# Designing a minibinder for a Bacteroidota 5'(3')-deoxyribonucleotidase

A histidine on a loop is the only aromatic residue at this site on the target, a 5'(3')-deoxyribonucleotidase from Bacteroidota. Around it, loops and stretches of helix present prolines, acids, a lysine and several uncharged side chains. The binder is a helical minibinder of 70 residues. All structures and binding effects described here are computed, and nothing has been measured.

Target sequence: MAKIAIDMDNVMADLTQHLLDVYAREYGEVIDPVRLNNIPEGSAFPEGVAMKILSAPGFFRGIPVMAGSQEVVKALAAQHEVFVVSAAMEFPLSLAEKHAWLEEHFPFISWKNIVFCGSKTIVEADYMIDDHDKNLSTFKGTPLLFTAPHNLPLQDYTRVNSWEEVAAYFELNAVESGASLQTVA

Starting binder: GPTLPELMAAFEYYVAELAVARKEDLDRYMAQTLRMYKKTLAYIRENGADGLDELNRIYREALAIYKRKQ

This is the structural model for those sequences.
């Protein structure tokens, strides 16, 4: 039984894919996802455009789930204390959208286990799954870097490339019953 | 251990983050830039590798970015 802090954007929620899709729809241009590799988050978009899209009502409410996240987070929550930890105060008007999003996609997570904050430095847990060096570099427990295009150059963290790899890290695939992660896929 | 391209990529990551960082994060990204500069410099010297001029050029740019943004 461990405490596990899990980030929302680009970990539970596929923010990058949603940003690309909204950009293509509203600006008429498809950005090849490989152009996002190895550069700061958002920098492949014209100046100010990513921030404009992120700030639009409905953006956070409409983000698709990250592949495999629902099943694996449910399995983690069955064996561990799972907390959602999001630096949501960067977009204060998104708070209600992020909460509603969690209610829809992760209804098994109690409201008591949701942390919306600005800085994650006061977060105390055994593990943190996050896509940003900013959050992991100061974490006192075990950091797990969830792969995103902007963090591909980072070498200093245990890396998980998918929710399947998170499941393997926590040995969730050893469950023998048909209600296991493998049977829910 | 990391290869020279991997070391350069991690070094350049911190320089790129420094360039877009908010003021409150500047010191952290500059410290990480310096750490990776020293690590990559040591690798180049230990292994007789190419890349010293490029490493130093990028590091000078990082110092200039840091000074301008303070």
């Amino acid at each position: 039984m461990a405490k596990i802090a899990i980030d929302m954007d680009n970990v539970m929620a596929d923010l990058t894919q949603h940003l690309l899709d909204v950009y293509a729809r509203e600006y008429g241009e498809v950005i090849d996802p490989v152009r996002l590799n190895n550069i700061p988050e958002g920098s492949a978009f014209p100046e100010g455009v990513a921030m404009k899209i992120l700030s639009a009502p409905g953006f956070f409410r409409g983000i698709p789930v990250m592949a495999g996240s629902q099943e694996v987070v449910k399995a983690l929550a069955a064996q561990h204390e799972v907390f959602v930890v999001s630096a949501a105060m960067e977009f204060p008007l998104s708070l209600a959208e992020k909460h509603a999003w969690l209610e829809e996609h992760f209804p098994f997570i109690s409201w008591k286990n949701i942390v919306f904050c600005g800085s994650k430095t006061i977060v105390e847990a055994d593990y943190m799954i996050d896509d940003h060096d900013k959050n992991l570099s100061t974490f006192k427990g075990t950091p797990l870097l969830f792969t995103a295009p902007h963090n591909l150059p980072l070498q200093d963290y245990t890396r998980v490339n998918s929710w399947e790899e998170v499941a393997a890290y926590f040995e969730l695939n050893a469950v023998e019953s048909g209600a296991s992660l493998q049977t829910v896929a | 251990g990391p290869t020279l391209p991997e070391l350069m990529a991690a070094f350049e990551y911190y320089v790129a983050e420094l360039a877009v960082a908010r003021k409150e994060d500047l010191d952290r990204y500059m410290a990480q830039t310096l750490r990776m500069y020293k690590k990559t410099l040591a690798y180049i010297r230990e292994n007789g590798a190419d890349g010293l001029d490029e490493l130093n050029r990028i590091y000078r740019e990082a110092l200039a970015i840091y000074k301008r943004k303070q």

The starting binder has no reliably predicted placement on the target. Each mutant is made from the working design, the best sequence so far, and is compared with it. Swaps are always in the binder.

## 1. Arg28 to Lys and Tyr29 to Arg

Swapping Arg28 to Lys and Tyr29 to Arg is predicted to diminish binding. These neighbors on the binder's second helix keep a positive charge at 28 and trade an aromatic ring for another positive charge at 29. The binder docks convincingly neither before nor after, so no contact explains the decline. The starting sequence remains the working design.

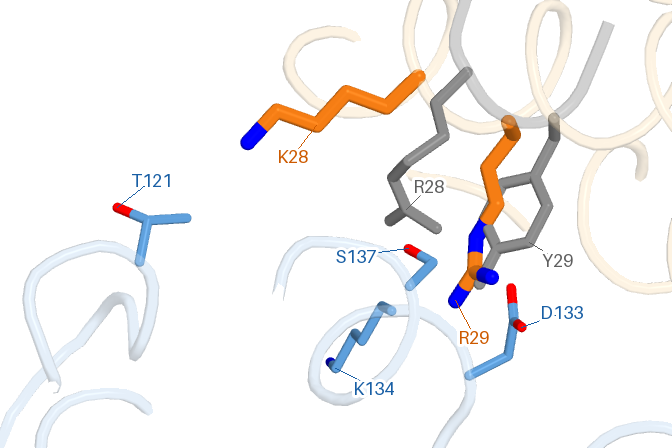
Arg28 to Lys and Tyr29 to Arg near target Thr121, Asp133, Lys134 and Ser137, with old side chains in gray, new ones in orange and target residues in blue. The close-ups each come from a single predicted structure, whose polar contacts are dashed; the discussion ignores those that don't recur across predictions.

## 2. Gln32 to Lys and Arg35 to Ile

The mutant carrying Gln32 to Lys and Arg35 to Ile is inferior by the score. Along the second helix, a neutral amide becomes charged, and a charged side chain about a turn later becomes a branched hydrocarbon. The placement stays uncertain, leaving no dependable contacts to compare. Both swaps are dropped.

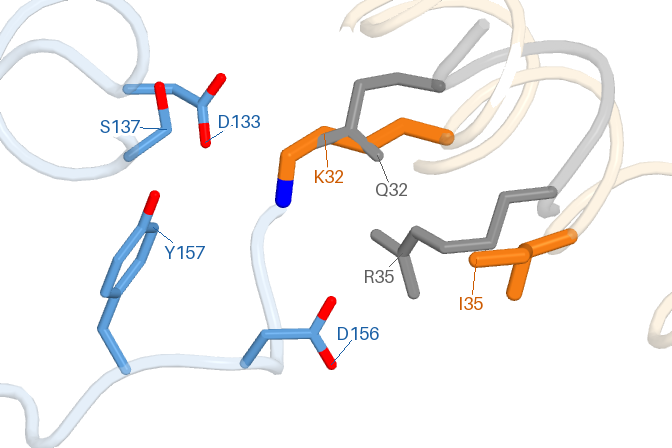
Gln32 to Lys and Arg35 to Ile, with target Asp133, Ser137, Asp156 and Tyr157.

## 3. Tyr13 to Leu and Ala16 to Lys

On the first helix, Tyr13 to Leu together with Ala16 to Lys is predicted to be damaging. Position 13 loses its ring and hydroxyl, while position 16 gains length and a positive charge. No trustworthy binding mode emerges, and the effects of the two swaps cannot be separated. The working design is unchanged.

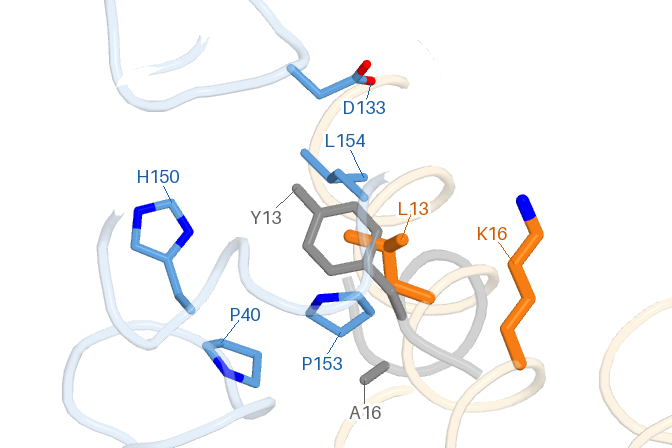
Tyr13 to Leu and Ala16 to Lys, with target Pro40, Asp133, His150, Pro153 and Leu154.

## 4. Glu17 to Met and Arg35 to Lys

Glu17 to Met, paired with Arg35 to Lys, is predicted to diminish binding. Methionine removes an acid from the first helix, and lysine keeps the charge on the second helix with fewer hydrogen-bond donors than arginine offers. This mutant also finds no definite position on the target, so the cause of the loss is unclear. Neither swap is kept.

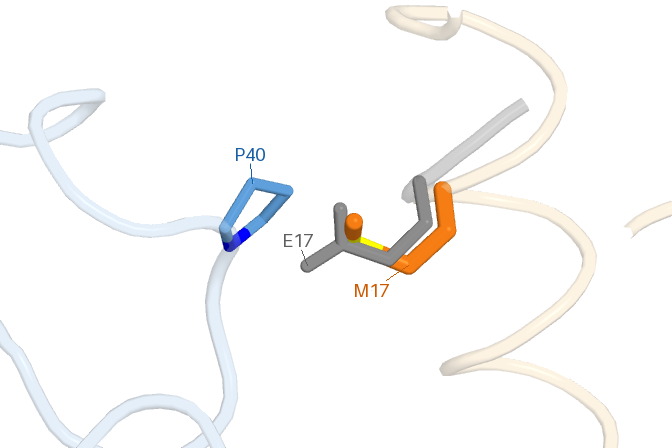
Glu17 to Met, with target Pro40.

## 5. Tyr13 to Phe and Asp25 to Ser

With Tyr13 to Phe and Asp25 to Ser, the binder is inferior by the score. Each swap removes a polar feature: a hydroxyl on the first helix and a negative charge near the start of the second. The modelled docking is still too doubtful to show whether either feature meets the target. The starting sequence stays.

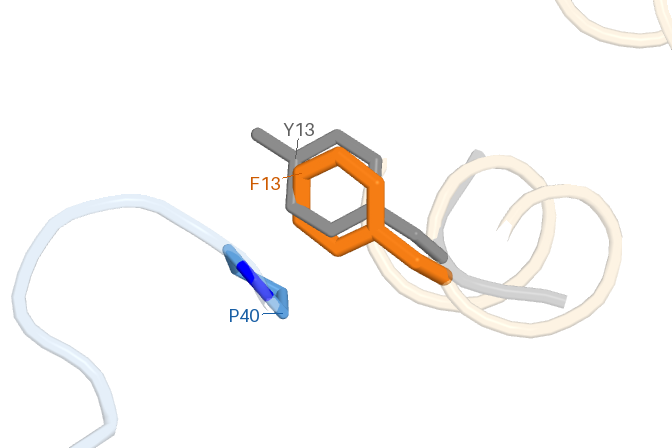
Tyr13 to Phe beside target Pro40, with the old binder laid onto the new pose.

## 6. Ala10 to Ile and Tyr14 to Arg

Combining Ala10 to Ile with Tyr14 to Arg is predicted to be damaging. The positions lie a turn apart on the first helix, so one face gains both branched bulk and a positive charge. Again there is no reliable interface from which to read a reason, and the mutant is set aside.

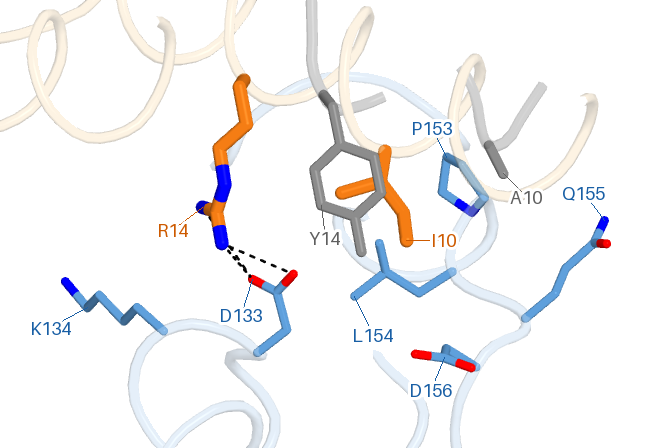
Tyr14 to Arg and Ala10 to Ile, with target Asp133, Lys134, Pro153, Leu154, Gln155 and Asp156.

## 7. Arg28 to Phe and Ala31 to Ser

Arg28 to Phe with Ala31 to Ser is predicted to boost binding greatly. The binder now settles into a definite position. Phe28, on its second helix, rests against target Asp133, Lys134 and Ser137, while Ser31 makes no lasting contact with the target.

These helical target residues are polar, but their carbon atoms, especially the long stem of the lysine, offer a surface for a flat ring. Removing arginine may also relieve repulsion from target Lys134, which would fit the lack of improvement when position 28 stays positive in mutant 1. The contacts point to Phe28, although no mutant separates it from Ser31. Both swaps enter the working design.

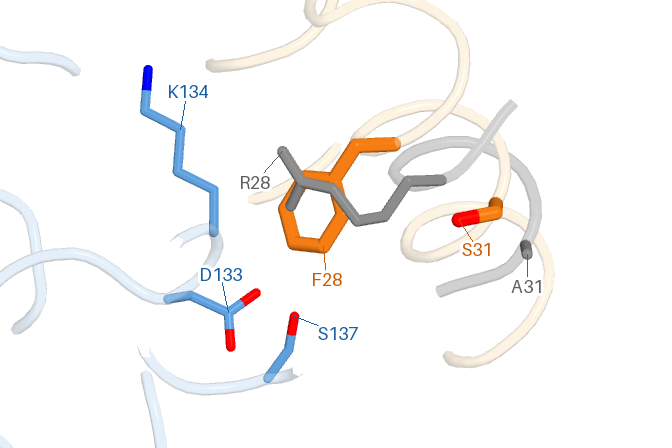
Arg28 to Phe and Ala31 to Ser, with target Asp133, Lys134 and Ser137.

## 8. Leu7 to Met and Val20 to Pro

Leu7 to Met plus Val20 to Pro is predicted to be severely damaging. In the working design, Leu7 has no consistent partner on the target and Val20 leans on target Pro40. The mutant no longer docks reliably. Proline lacks the backbone NH needed for helical hydrogen bonding, so it may distort the first helix just where it meets the target loop. That is an inference, since Met7 arrives with it. Both are discarded.

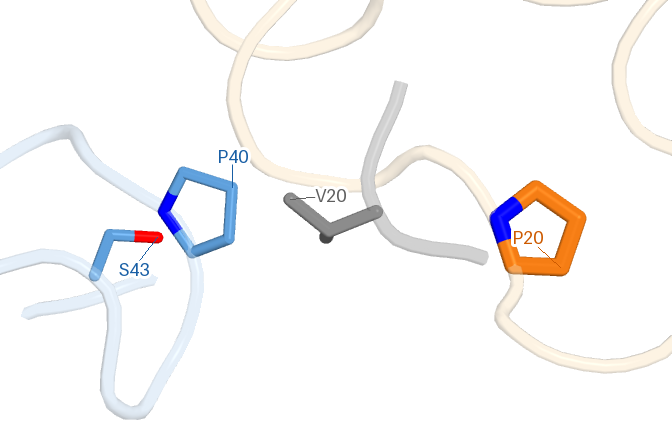
Val20 to Pro near target Pro40 and Ser43, with the mutant laid onto the earlier design's pose.

## 9. Glu17 to Asp

The single swap Glu17 to Asp is predicted to diminish binding. Both acids touch target Pro40 from the binder's first helix, so no lost partner accounts for the result. Aspartate is shorter by one methylene and is a poorer helix former, and either difference could matter. Glu17 stays.

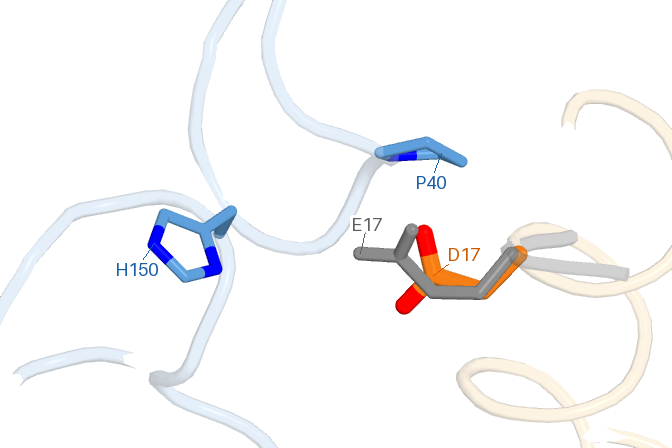
Glu17 to Asp, with target Pro40 and His150.

## 10. Glu6 to Phe and Ala10 to Leu

The pair Glu6 to Phe and Ala10 to Leu is far inferior by the score. Early in the first helix, Phe6 lies against target Gln155 as Glu6 does. Ala10 only grazes target Pro153, whereas Leu10 presses against both Pro153 and Leu154.

The added hydrophobic contact therefore brings no predicted benefit. Larger side chains may hold the helix away from this loop, or the lost acid may matter, but the contacts do not decide between these ideas. The working design is retained.

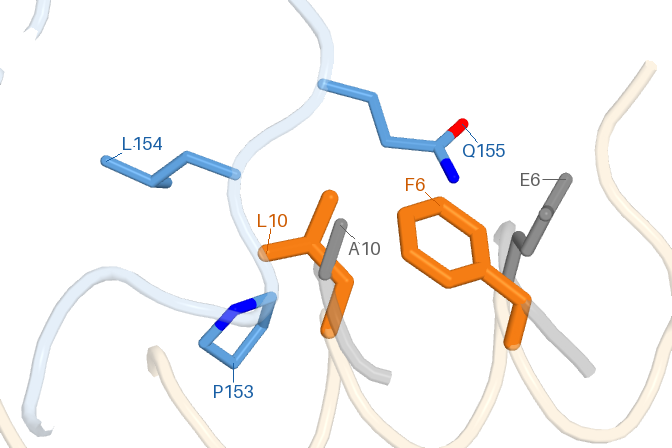
Glu6 to Phe and Ala10 to Leu, with target Pro153, Leu154 and Gln155.

## 11. Val20 to Trp

Val20 to Trp is predicted to be advantageous. At the end of the binder's first helix, valine reaches only target Pro40. Tryptophan keeps that contact and extends over target Gly42 and Ser43.

Proline rings pair well with aromatic faces, and glycine, having no side chain, lets a large ring approach the backbone. The broad indole probably covers a surface that valine leaves open. The gain belongs to this swap alone, and Trp20 joins the working design.

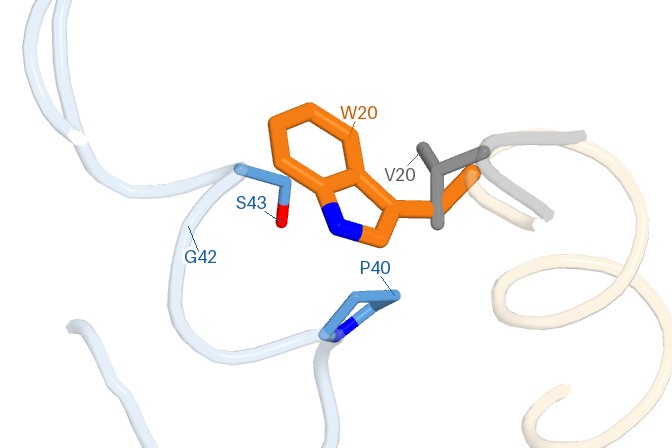
Val20 to Trp, with target Pro40, Gly42 and Ser43.

## 12. Glu17 to Leu and Asp25 to Glu

Changing Glu17 to Leu and Asp25 to Glu is predicted to diminish binding. Leu17 keeps the contact with target Pro40, and Glu25 keeps the salt bridge that Asp25 makes to target Lys134. Binder Tyr13 even gains a contact with target Asn38 and hydrogen bonds to target His150, including its backbone.

These contacts do not explain the decline, and they show that a richer network need not rank higher. Neither swap is carried forward.

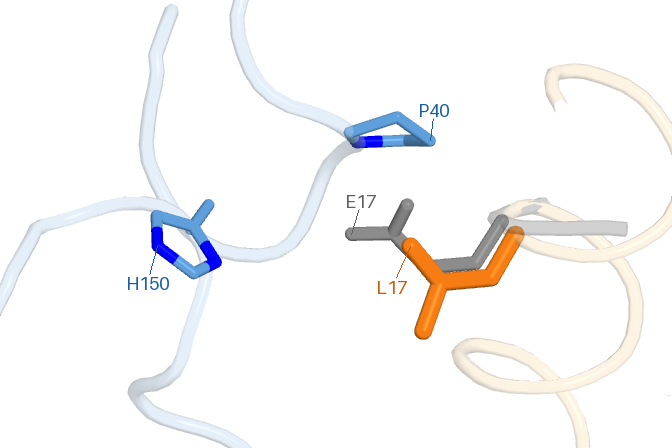
Glu17 to Leu, with target Pro40 and His150.

## 13. Ala10 to Ser

Ala10 to Ser gives a mutant that is inferior by the score. Alanine brushes target Pro153, and serine brushes both Pro153 and Leu154. The hydroxyl gains no hydrogen bond to the target beside these nonpolar residues, and serine supports a helix less well than alanine. Together with the bulkier replacements in mutants 6 and 10, this suggests that a small nonpolar side chain suits the position. Ala10 remains.

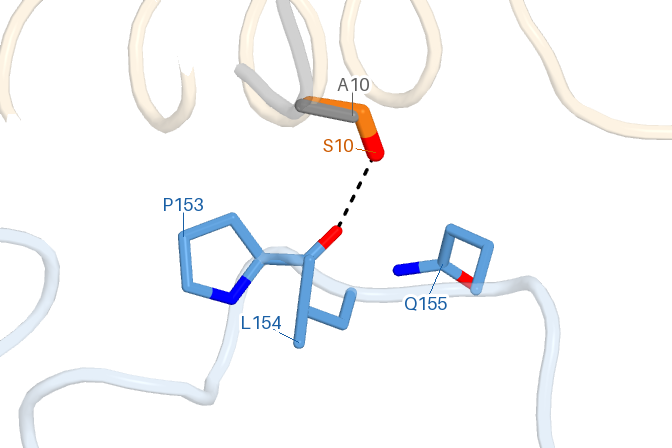
Ala10 to Ser, with target Pro153, Leu154 and Gln155.

## 14. Glu17 to Lys and Asp25 to Phe

Glu17 to Lys alongside Asp25 to Phe is predicted to diminish binding sharply. Beforehand, Glu17 rests on target Pro40 and Asp25 pairs with target Lys134. Afterward, the binder has no dependable placement. Phenylalanine cannot form that salt bridge, and lysine reverses the charge at 17. Either change could unsettle the interface, and both are rejected.

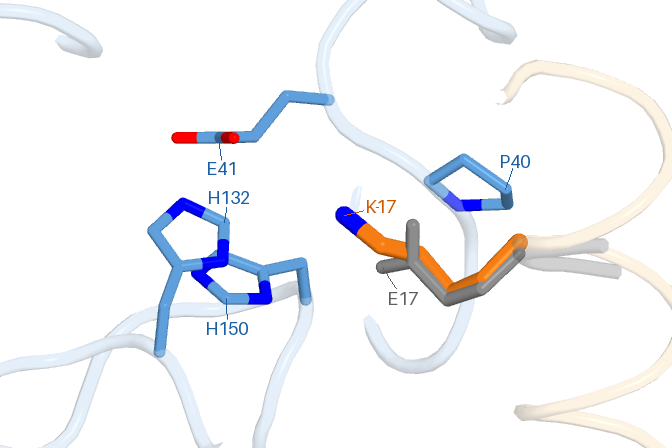
Glu17 to Lys, with target Pro40, Glu41, His132 and His150.

## 15. Ala9 to Phe and Tyr14 to Arg

The mutant with Ala9 to Phe and Tyr14 to Arg is far inferior by the score. Ala9 barely reaches target Pro153, while Phe9 lies against Pro153 and Asn38. Tyr14 hydrogen-bonds to target Asp133 and sits against Asp133 and Leu154. Arg14 replaces all of this with a salt bridge to Asp133.

Elsewhere, binder Tyr13 gains contacts with target Asn38, Ile39 and Pro40, and binder Glu17 leaves Pro40. This suggests that the first helix shifts, perhaps to accommodate the new ring. The salt bridge does not rescue the pair, and the working design stands.

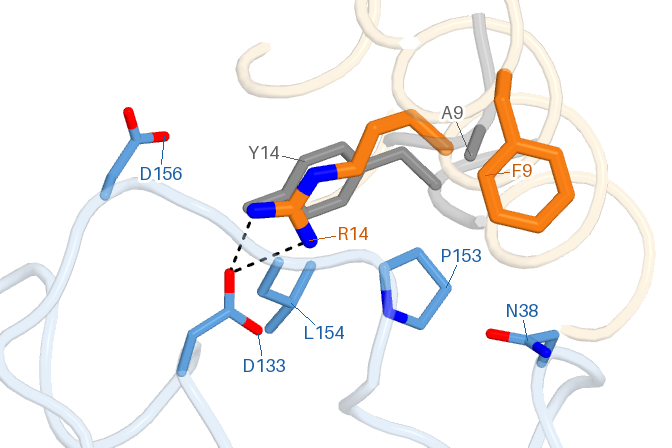
Tyr14 to Arg and Ala9 to Phe, with target Asn38, Asp133, Pro153, Leu154 and Asp156.

## 16. Trp20 to His

Trp20 to His is predicted to be strongly damaging. Histidine still meets target Pro40 and Ser43 but loses Gly42. Its ring is smaller and more polar than the indole. Since valine also misses Gly42 and also trails tryptophan, the patch appears to favor a broad, largely nonpolar face, and aromatic character alone is not enough. Trp20 is kept.

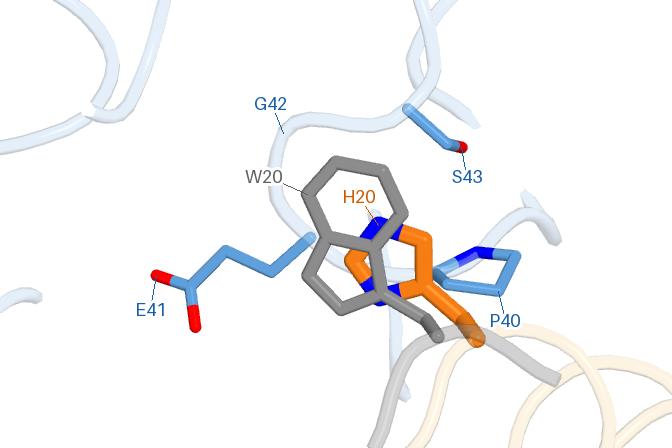
Trp20 to His, with target Pro40, Glu41, Gly42 and Ser43.

## 17. Tyr14 to Ile and Ile44 to Met

Tyr14 to Ile with Ile44 to Met is predicted to boost binding. Ile14 gives up the tyrosine's hydrogen bond to target Asp133 and only skims Asp133 and Leu154. Position 44, on the second helix, has no persistent target contact with either side chain. Meanwhile, binder Tyr13 gains contacts with target Asn38 and Ile39 and a hydrogen bond to target His150.

A smaller residue at 14 may let the first helix seat its neighboring tyrosine better. However, similar Tyr13 contacts appear in mutants 12 and 15 without a net gain, and Met44 could act through the binder's own fold. The credit stays with the pair, and both swaps enter the working design.

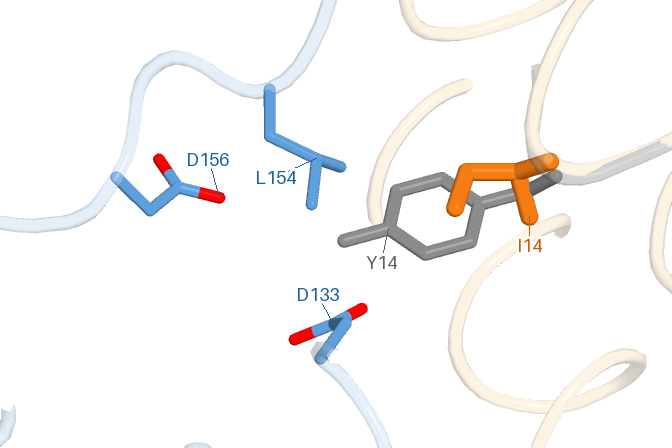
Tyr14 to Ile, with target Asp133, Leu154 and Asp156.

## 18. Ala10 to Glu and Gln32 to Lys

Ala10 to Glu combined with Gln32 to Lys is predicted to diminish binding greatly. In the working design, Ala10 lightly touches target Pro153 and Gln32 hydrogen-bonds to target Asp133. The mutant loses its well-defined placement. Lysine might seem a natural partner for the aspartate, but it may not reproduce the amide's geometry, and glutamate puts a charge beside a nonpolar part of the target. Neither explanation is tested alone, and both swaps are dropped.

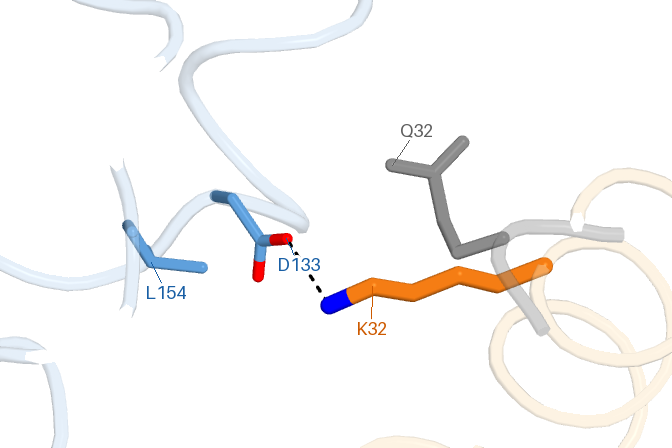
Gln32 to Lys, with target Asp133 and Leu154.

## What the target wants from a binder

The best design overall is mutant 17, which carries Tyr14 to Ile, Val20 to Trp, Arg28 to Phe, Ala31 to Ser and Ile44 to Met. It is far superior to the start by the score, and its interface is predicted with confidence.

Final binder: GPTLPELMAAFEYIVAELAWARKEDLDFYMSQTLRMYKKTLAYMRENGADGLDELNRIYREALAIYKRKQ

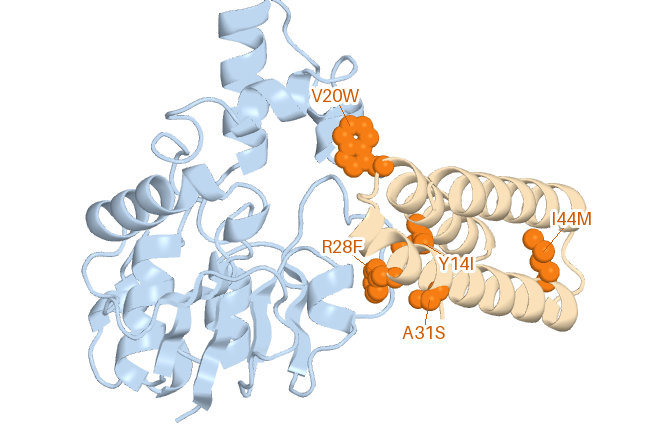
The whole final complex, with the target in pale blue, the binder in pale orange and the side chains that differ from the start as orange spheres.

The predictions favor an interface built around aromatic side chains. Binder position 20 prefers a broad tryptophan over target Pro40, Gly42 and Ser43, with binder Ala16 and Glu17 also against Pro40. Phe28, introduced together with Ser31, covers target Asp133, Lys134 and Ser137. Tyr13 uses both ring and hydroxyl, contacting target Asn38, Ile39, His150, Pro153 and Leu154 and hydrogen-bonding to His150. Beside it, the predictions favor isoleucine at 14, at least in company with Met44.

Polar partners complete the modelled interface: an acid at binder 25 for target Lys134, glutamine at 32 for target Asp133, and Arg35 and Lys39 for target Asp156. From the binder's loops, Arg22 hydrogen-bonds to the backbone of target Glu90, and Pro2 rests on target Gln155. None of these is tested by a single swap.

The predictions favor keeping alanine at binder 10 and glutamate at 17, and avoiding histidine at 20. On the weaker evidence of paired swaps, they also argue against proline at 20, arginine at 14, lysine at 32, loss of the acid at 25, and extra bulk or charge facing target Pro153.